A minibinder for adenosylcobinamide kinase

Let's begin with a phenylalanine. It sits in a loop of our target, adenosylcobinamide kinase from Bacillota, offering a binder both an aromatic ring and a backbone that can form hydrogen bonds.

Here is the target: MKLIIGGAFQGKKAYASQRYHLKLEDWKDGETCKKEELYTAAAVCNFHKLLRRMLQAGENISEIPDILREQNSDIILVTDEVGYGIVPMEREEREWREGCGRVCTVLAAQSEEVIRVCCGIGKKLK

And here is our 76-residue starting minibinder: GSSLLNTPAGKMLIKTYRQKQQLRQGAAYVKNNVSDSREADYQIEQLAEFLDYLTDQYFEQYPEYKENKEVQEILD

Backbone model:
């Protein structure tokens, strides 16, 4: 598993495509893809948006790391780092932010490589 | 289309894109030429903050484009 993180609009998808030799057809967009495609796709961008859609649908996102390890352990994930420390915030946004943090922490532990992208430059964290 | 390119929003989008590309080129230069890794990381982070500022300025002035797929891909 590979996990590519960073701020919005920092060039994370383009970085991952170059590093892992991904073509356009290898990508699923977490904003619009079917949730089941997470378990078969080569790469998923906007993973934080997929998590939001799953939470809005009442699904349990805490199971995702275990399912990915079992069914799609070679997936490449690209996600915005959803920020911390902003209050007050609506319950749904707070739950999404906390859920993203928990899921991504477990995924980072499972990943062979974790890269933060800043201004198009990758920094290997793991 | 061509109609977006002929608008103030389209002109600012092109300018914002070019400025963001210049910042990314500057980050690559820093990565390749600044030998102290902590200093390089600091400079790259400053450039990333400028990149965020440019993106935020565009969407502050043209909030109707925040969810526009084409604009998001250009600024990504």
């Amino acid at each position: 598993m590979k996990l590519i993180i960073g701020g919005a609009f920092q060039g994370k998808k383009a970085y991952a495509s170059q590093r892992y030799h991904l073509k356009l057809e290898d990508w699923k967009d977490g904003e619009t893809c079917k949730k089941e495609e997470l378990y078969t796709a080569a790469a998923v961008c906007n993973f934080h948006k997929l998590l939001r859609r799953m939470l809005q649908a009442g699904e349990n996102i805490s199971e995702i790391p275990d399912i990915l390890r079992e069914q799609n352990s070679d997936i490449i994930l690209v996600t915005d780092e959803v920020g911390y420390g902003i209050v007050p915030m609506e319950r749904e946004e707070r739950e999404w932010r906390e859920g993203c943090g928990r899921v991504c922490t477990v995924l980072a532990a499972q990943s062979e490589e974790v890269i933060r992208v800043c201004c198009g430059i990758g920094k290997k964290l793991k | 289309g061509s109609s977006l390119l002929n608008t103030p929003a389209g002109k600012m989008l092109i300018k914002t894109y070019r400025q963001k590309q210049q910042l990314r080129q500057g980050a690559a230069y820093v990565k390749n030429n600044v030998s102290d890794s902590r200093e390089a990381d600091y400079q790259i982070e400053q450039l990333a903050e400028f990149l965020d500022y440019l993106t935020d300025q565009y969407f502050e002035q043209y909030p109707e484009y925040k969810e526009n797929k084409e604009v998001q891909e250009i600024l990504d």

Every structure and effect on binding here is computed, not measured.

At the start, binder helices 2 and 3 cover the target's C118, C119 and I121, and together with helix 4 they surround that phenylalanine, F9. Each step alters the best design so far, which we'll call the template. Changed residues always belong to the binder.

Step 1. We try Q46E, L51E and Q72N. Q46 has no steady partner, L51 rests on target C119, and Q72 on F9. Predicted affinity falls far below the template's. No reliable pose emerges; a carboxylate beside C119 may be costly to bury, though we can't separate the changes.

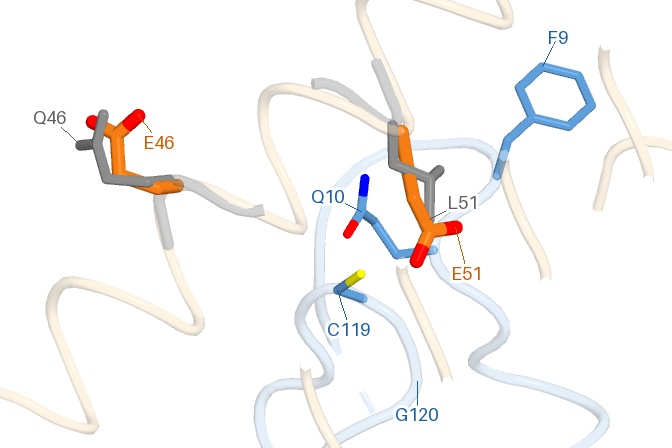
Q46E and L51E overlaid on the earlier pose near target F9, Q10 and C119, with old side chains gray, new ones orange and target residues blue. These views use one predicted model apiece and draw its polar contacts as dashes; the description keeps to bonds found in a majority of the models.

Step 2. Now take R24E, I44F and L75I. R24 hydrogen-bonds to the target's F9 backbone and touches C119, I44 lies against C118 and I121, and L75 grazes F9. Once these changes are made, the modelled interaction is severely undermined. The binder finds no convincing position, perhaps because glutamate cannot donate arginine's hydrogen bond, or because a ring at 44 is too bulky.

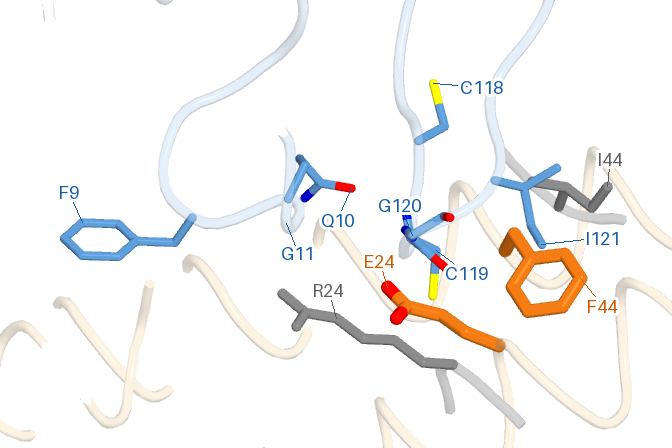
R24E and I44F overlaid on the earlier pose near target F9, C118, C119 and I121.

Step 3. Here we have A48V, L51I and D76E. A48 touches target C118 and bonds through its backbone to Q10, L51 meets C119, and the terminal D76 brushes F9, G11 and K13. The computed verdict is strongly detrimental. The pose is uncertain, and I suspect that side chains branching so near the backbone fit poorly along helix 3.

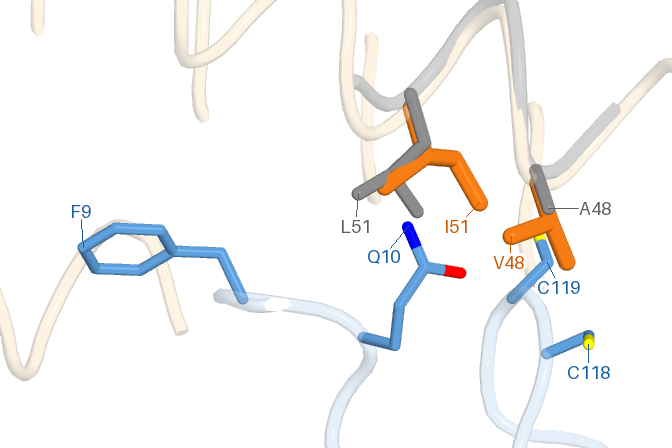
A48V and L51I overlaid on the earlier pose near target Q10, C118 and C119.

Step 4. Within helix 3, we make D41E, I44E and L47Y. D41 forms a salt bridge with target K123, I44 covers C118 and I121, and L47 just reaches C119. We'd expect binding to be much weaker than the template's. No dependable complex appears, possibly because position 44 now brings charge to a nonpolar patch.

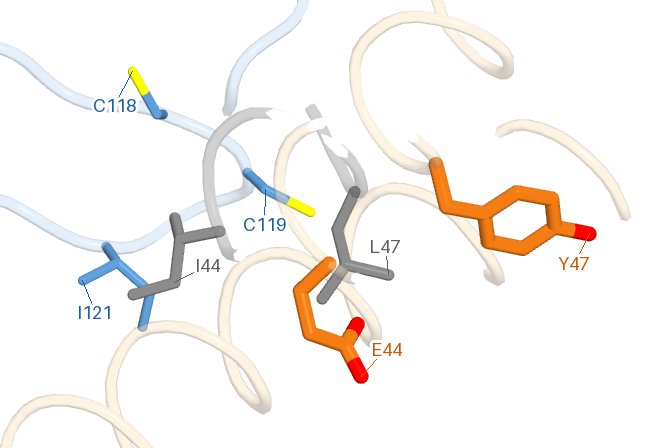
I44E and L47Y overlaid on the earlier pose near target C118, C119 and I121.

Step 5. The binder is changed by L23M, L51F and F59N. L23 skims target C119, L51 presses against it, and F59 meets F9. What follows for predicted binding is heavy impairment. M23 stays marginal, F51 reaches F9, Q10 and C119, and N59 hardly meets F9. Binder E73 and D76 gain contacts, but R24 loses its hold on F9 and C119, perhaps displaced by the new ring.

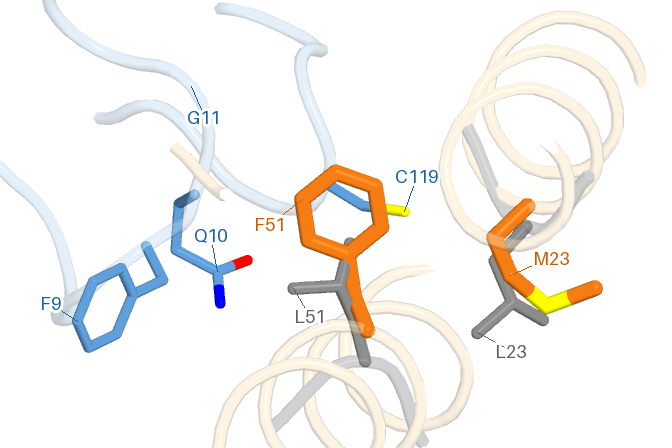
L51F and L23M with target F9, Q10, G11 and C119.

Step 6. Along helix 2, we try R24N, A28L and K31I. R24 holds target F9 and C119, while K31 and, faintly, A28 touch I121. The modelled grip loosens. The binder sits differently, and none of the new residues keeps a steady contact. The long arginine and lysine side chains may have helped position this helix.

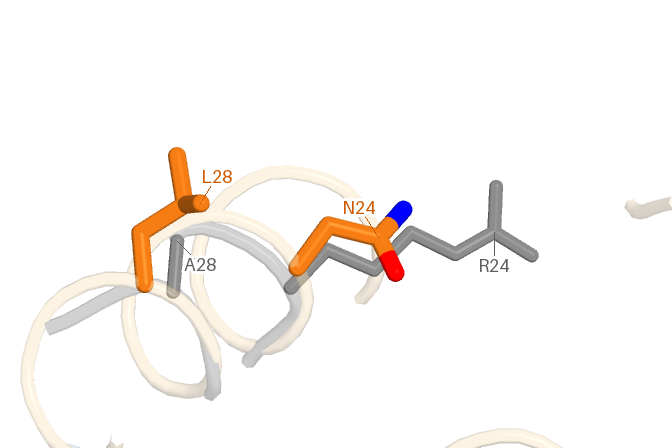
R24N and A28L, with the old binder overlaid on the new pose.

Step 7. Consider K20R, R24L and E45D. K20 grazes target F9, R24 bonds to its backbone and touches C119, and E45 has no lasting contact. Predicted affinity is roughly maintained, and we keep the template. L24 still touches C119, D45 brushes C118, and R20 now bonds to the F9 backbone. One arginine plausibly covers for the loss of the other, a helical turn away.

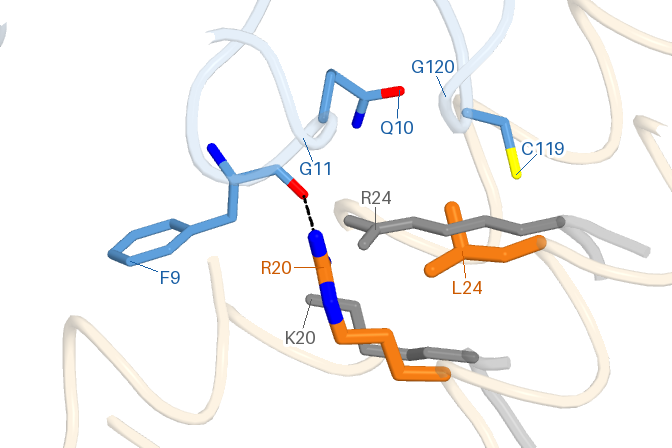
R24L and K20R with target F9, Q10 and C119.

Step 8. Next come L47I, L51F and F59Y. L47 lightly touches target C119, L51 rests on it, and F59 meets F9. With these in place, the computed interaction is badly undermined. All three new residues make contact, yet binder R24 again lets go of F9 and C119. Both L51F variants share that loss, which suggests crowding without proving it.

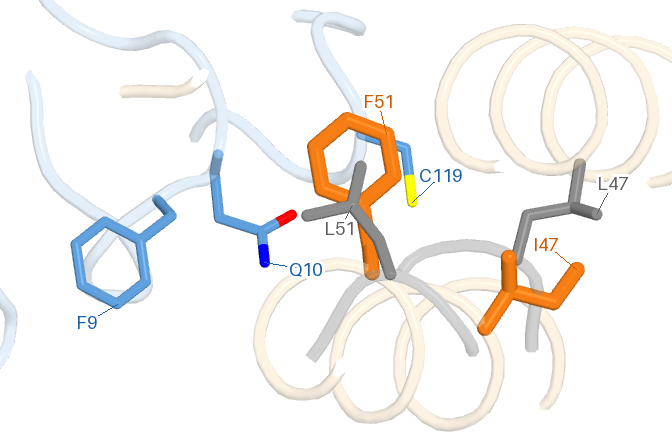
L51F and L47I with target F9, Q10 and C119.

Step 9. We combine L47I, F59L and L75V. F59 lies against target F9, while L47 and L75 only skim C119 and F9, respectively. The prediction comes back sharply detrimental. There is no trustworthy pose to inspect, but smaller side chains at 59 and 75 might leave F9 poorly covered.

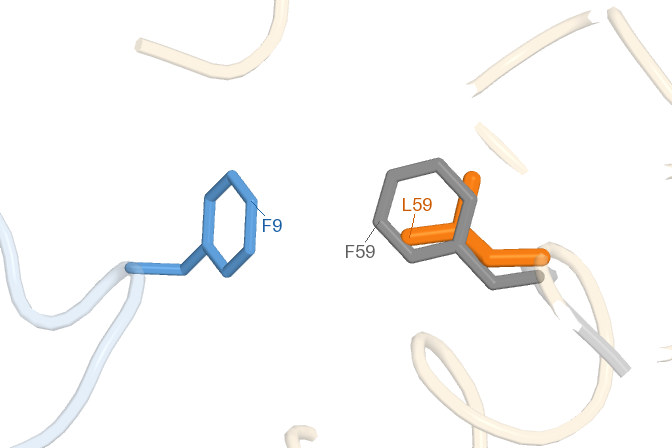
F59L overlaid on the earlier pose beside target F9.

Step 10. Our changes are A28R, A48Q and D76S. A28 brushes target I121, A48 engages Q10 and C118, and D76 grazes the F9 loop. We'd expect far weaker binding than the template's. None of the replacements finds a steady partner, and binder D41 loses its packing against K123. Glutamine may be too large where helix 3 approaches so closely.

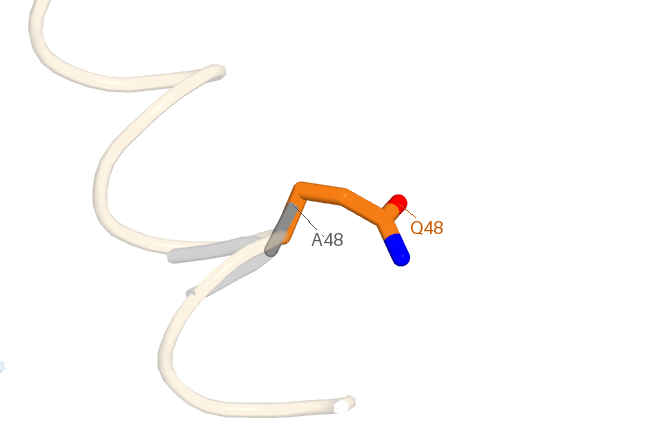
A48Q, with the old binder overlaid on the new pose.

Step 11. The binder receives L51S, D52N and Q72R. L51 rests on target C119, D52 hydrogen-bonds to Q10, and Q72 touches F9. What follows is a predicted enhancement, and this becomes our template. N52 keeps the Q10 bond, and R72 lies against F9, despite the like charge of target K49 nearby. S51 has no steady contact, and binder A48 loses its Q10 bond, so the contacts don't explain the gain.

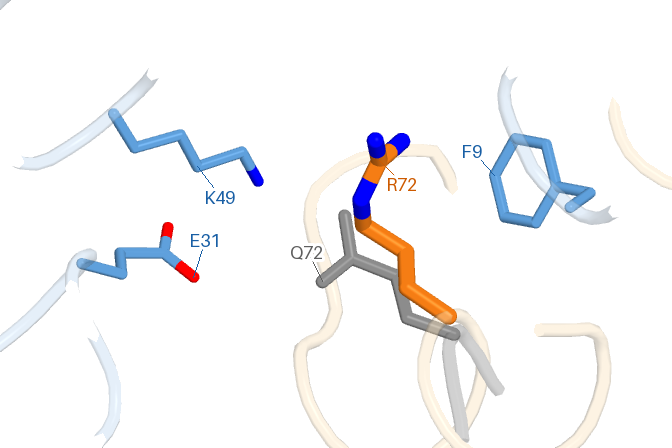
Q72R with target F9, E31 and K49.

Step 12. From there we try K31L, I44S and D76E. K31 and I44 both touch target I121, I44 also meets C118, and D76 skims the F9 loop. The predicted grip loosens greatly. The binder cannot be placed reliably; serine at 44 probably supplies too little nonpolar surface for this patch.

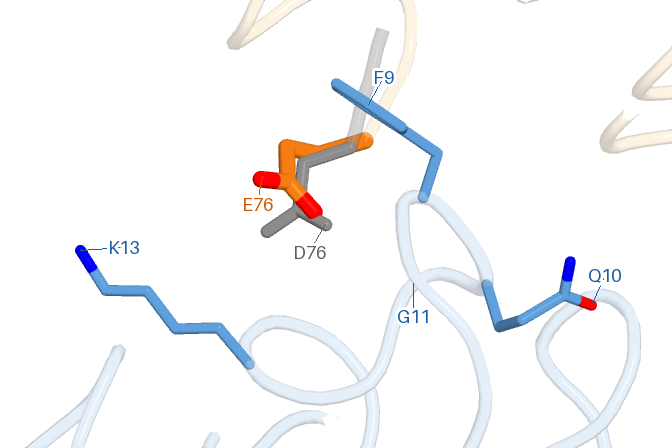
D76E with target F9, Q10, G11 and K13.

Step 13. Now we make Y17H, G26E and A48G. Y17 and G26 have no regular target partners, and A48 currently touches target C119. Predicted affinity increases, so we carry all three changes forward. H17 and E26 stay out of contact, but G48 restores the backbone bond to Q10, and binder N52 adds one to the target's A8 backbone. Removing a methyl group may let helix 3 settle closer, though that change isn't tested alone.

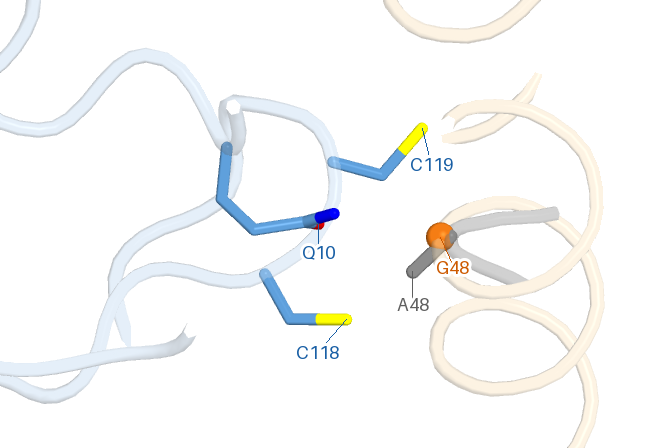
A48G with target Q10, C118 and C119.

Step 14. Take A28V, R72W and D76L. A28 grazes target I121, R72 lies on F9 near K49, and D76 brushes the F9 loop. Once they are made, the modelled interaction is greatly undermined. Yet V28 meets I121, W72 and L76 meet F9, and L76 forms a backbone bond with target G11. These added contacts leave the loss unexplained.

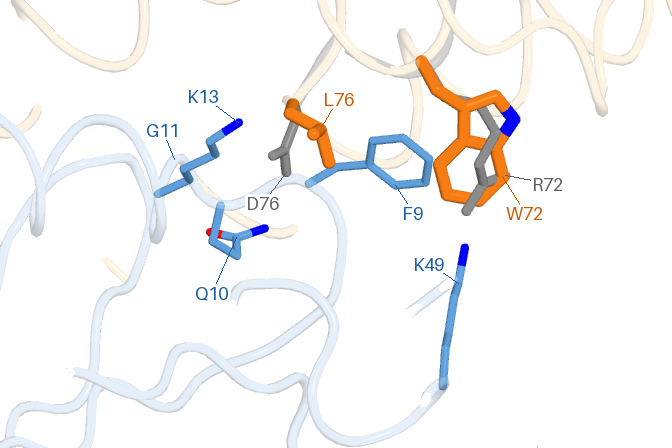
D76L and R72W with target F9, G11 and K49.

Step 15. We turn to A27E, L47A and D76G. A27 nestles against target C119 and I121, L47 now rests on C119, and D76 skims the F9 loop. The computed verdict is highly detrimental. No clear pose results; adding charge at 27 while trimming 47 could spoil the nonpolar cover over C119.

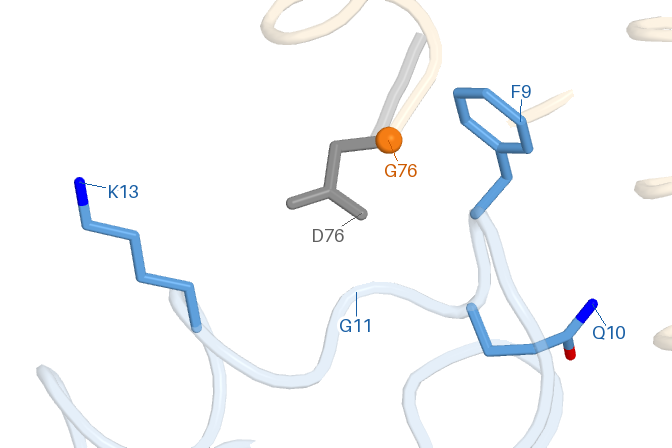
D76G overlaid on the earlier pose near target F9, Q10, G11 and K13.

Step 16. Here are K20R, L47I and T55N. In this template K20 bonds to the target's F9 backbone, L47 touches C119, and T55 lies against F9. We'd expect binding to be much weaker. R20 keeps the bond, but I47 and N55 scarcely reach their partners, while binder G48 loses its Q10 bond and L75 its packing on F9. Altered shapes at 47 and 55 seem the likelier cause.

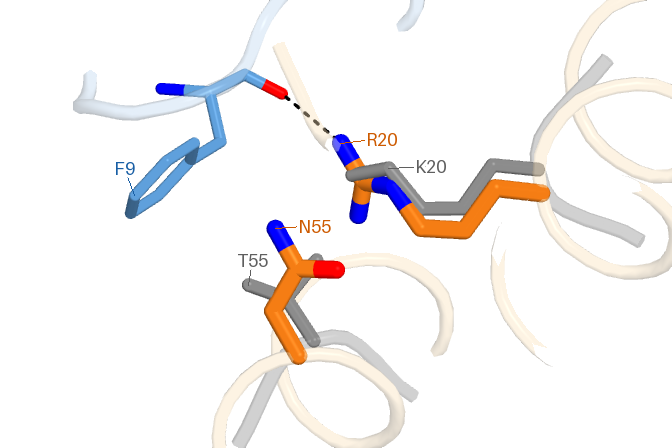
K20R and T55N with target F9.

Step 17. The binder is changed by L23E, F59I and D76P. L23 grazes target C119, F59 meets F9, and D76 brushes the F9 loop. What follows for predicted binding is severe impairment. The pose is unresolved, and losing the aromatic partner for F9 may contribute.

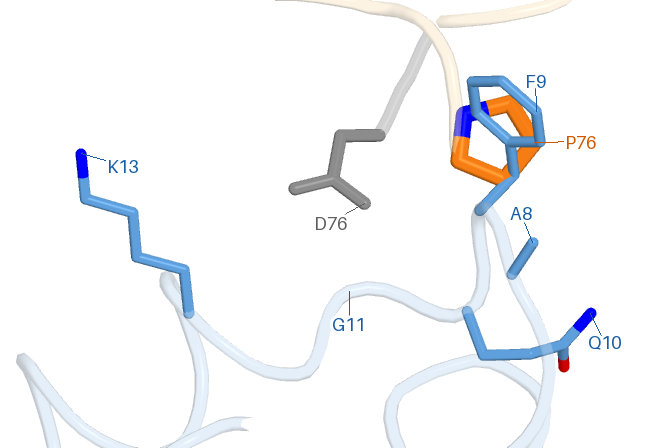
D76P overlaid on the earlier pose near target F9, Q10, G11 and K13.

Our best design, then, comes from step 13. It carries Y17H, G26E, A48G, L51S, D52N and Q72R, and is predicted to bind far better than the start.

Here is its sequence: GSSLLNTPAGKMLIKTHRQKQQLRQEAAYVKNNVSDSREADYQIEQLGEFSNYLTDQYFEQYPEYKENKEVREILD

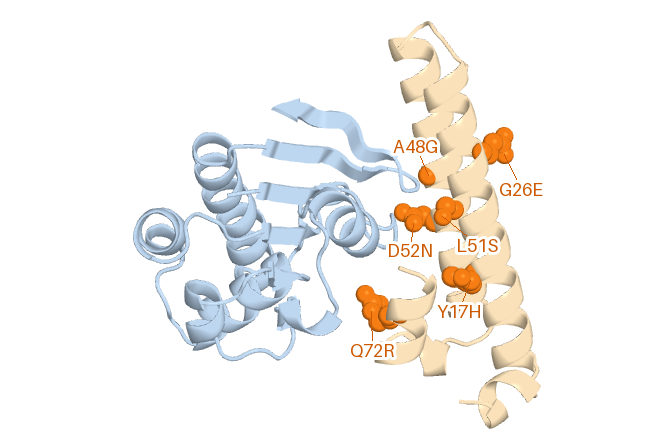
The final complex, with the target pale blue, the binder pale orange and side chains that differ from the start as orange spheres.

So what does this target want? Our changes come in groups, so preferences at single positions remain inferences. Around target F9, the predictions favor phenylalanine at binder position 59, supported by T55, R72 and L75, with long hydrogen-bond donors at 20 and 24 reaching the loop's backbone. Beside target Q10, they favor a tiny residue at 48 and a polar amide at 52. Over target C118, C119 and I121, they favor a small A27, aliphatic I44 and L47, and the long chain of K31. Binder D41 and K69 add salt bridges to target K123 and D29, respectively.

The predictions argue against acidic residues at 24, 27 or 44, bulk at 48, a ring at 51, and replacing F59. They also caution us against adding contacts for their own sake: the favored design has a serine at 51 with no steady target contact at all.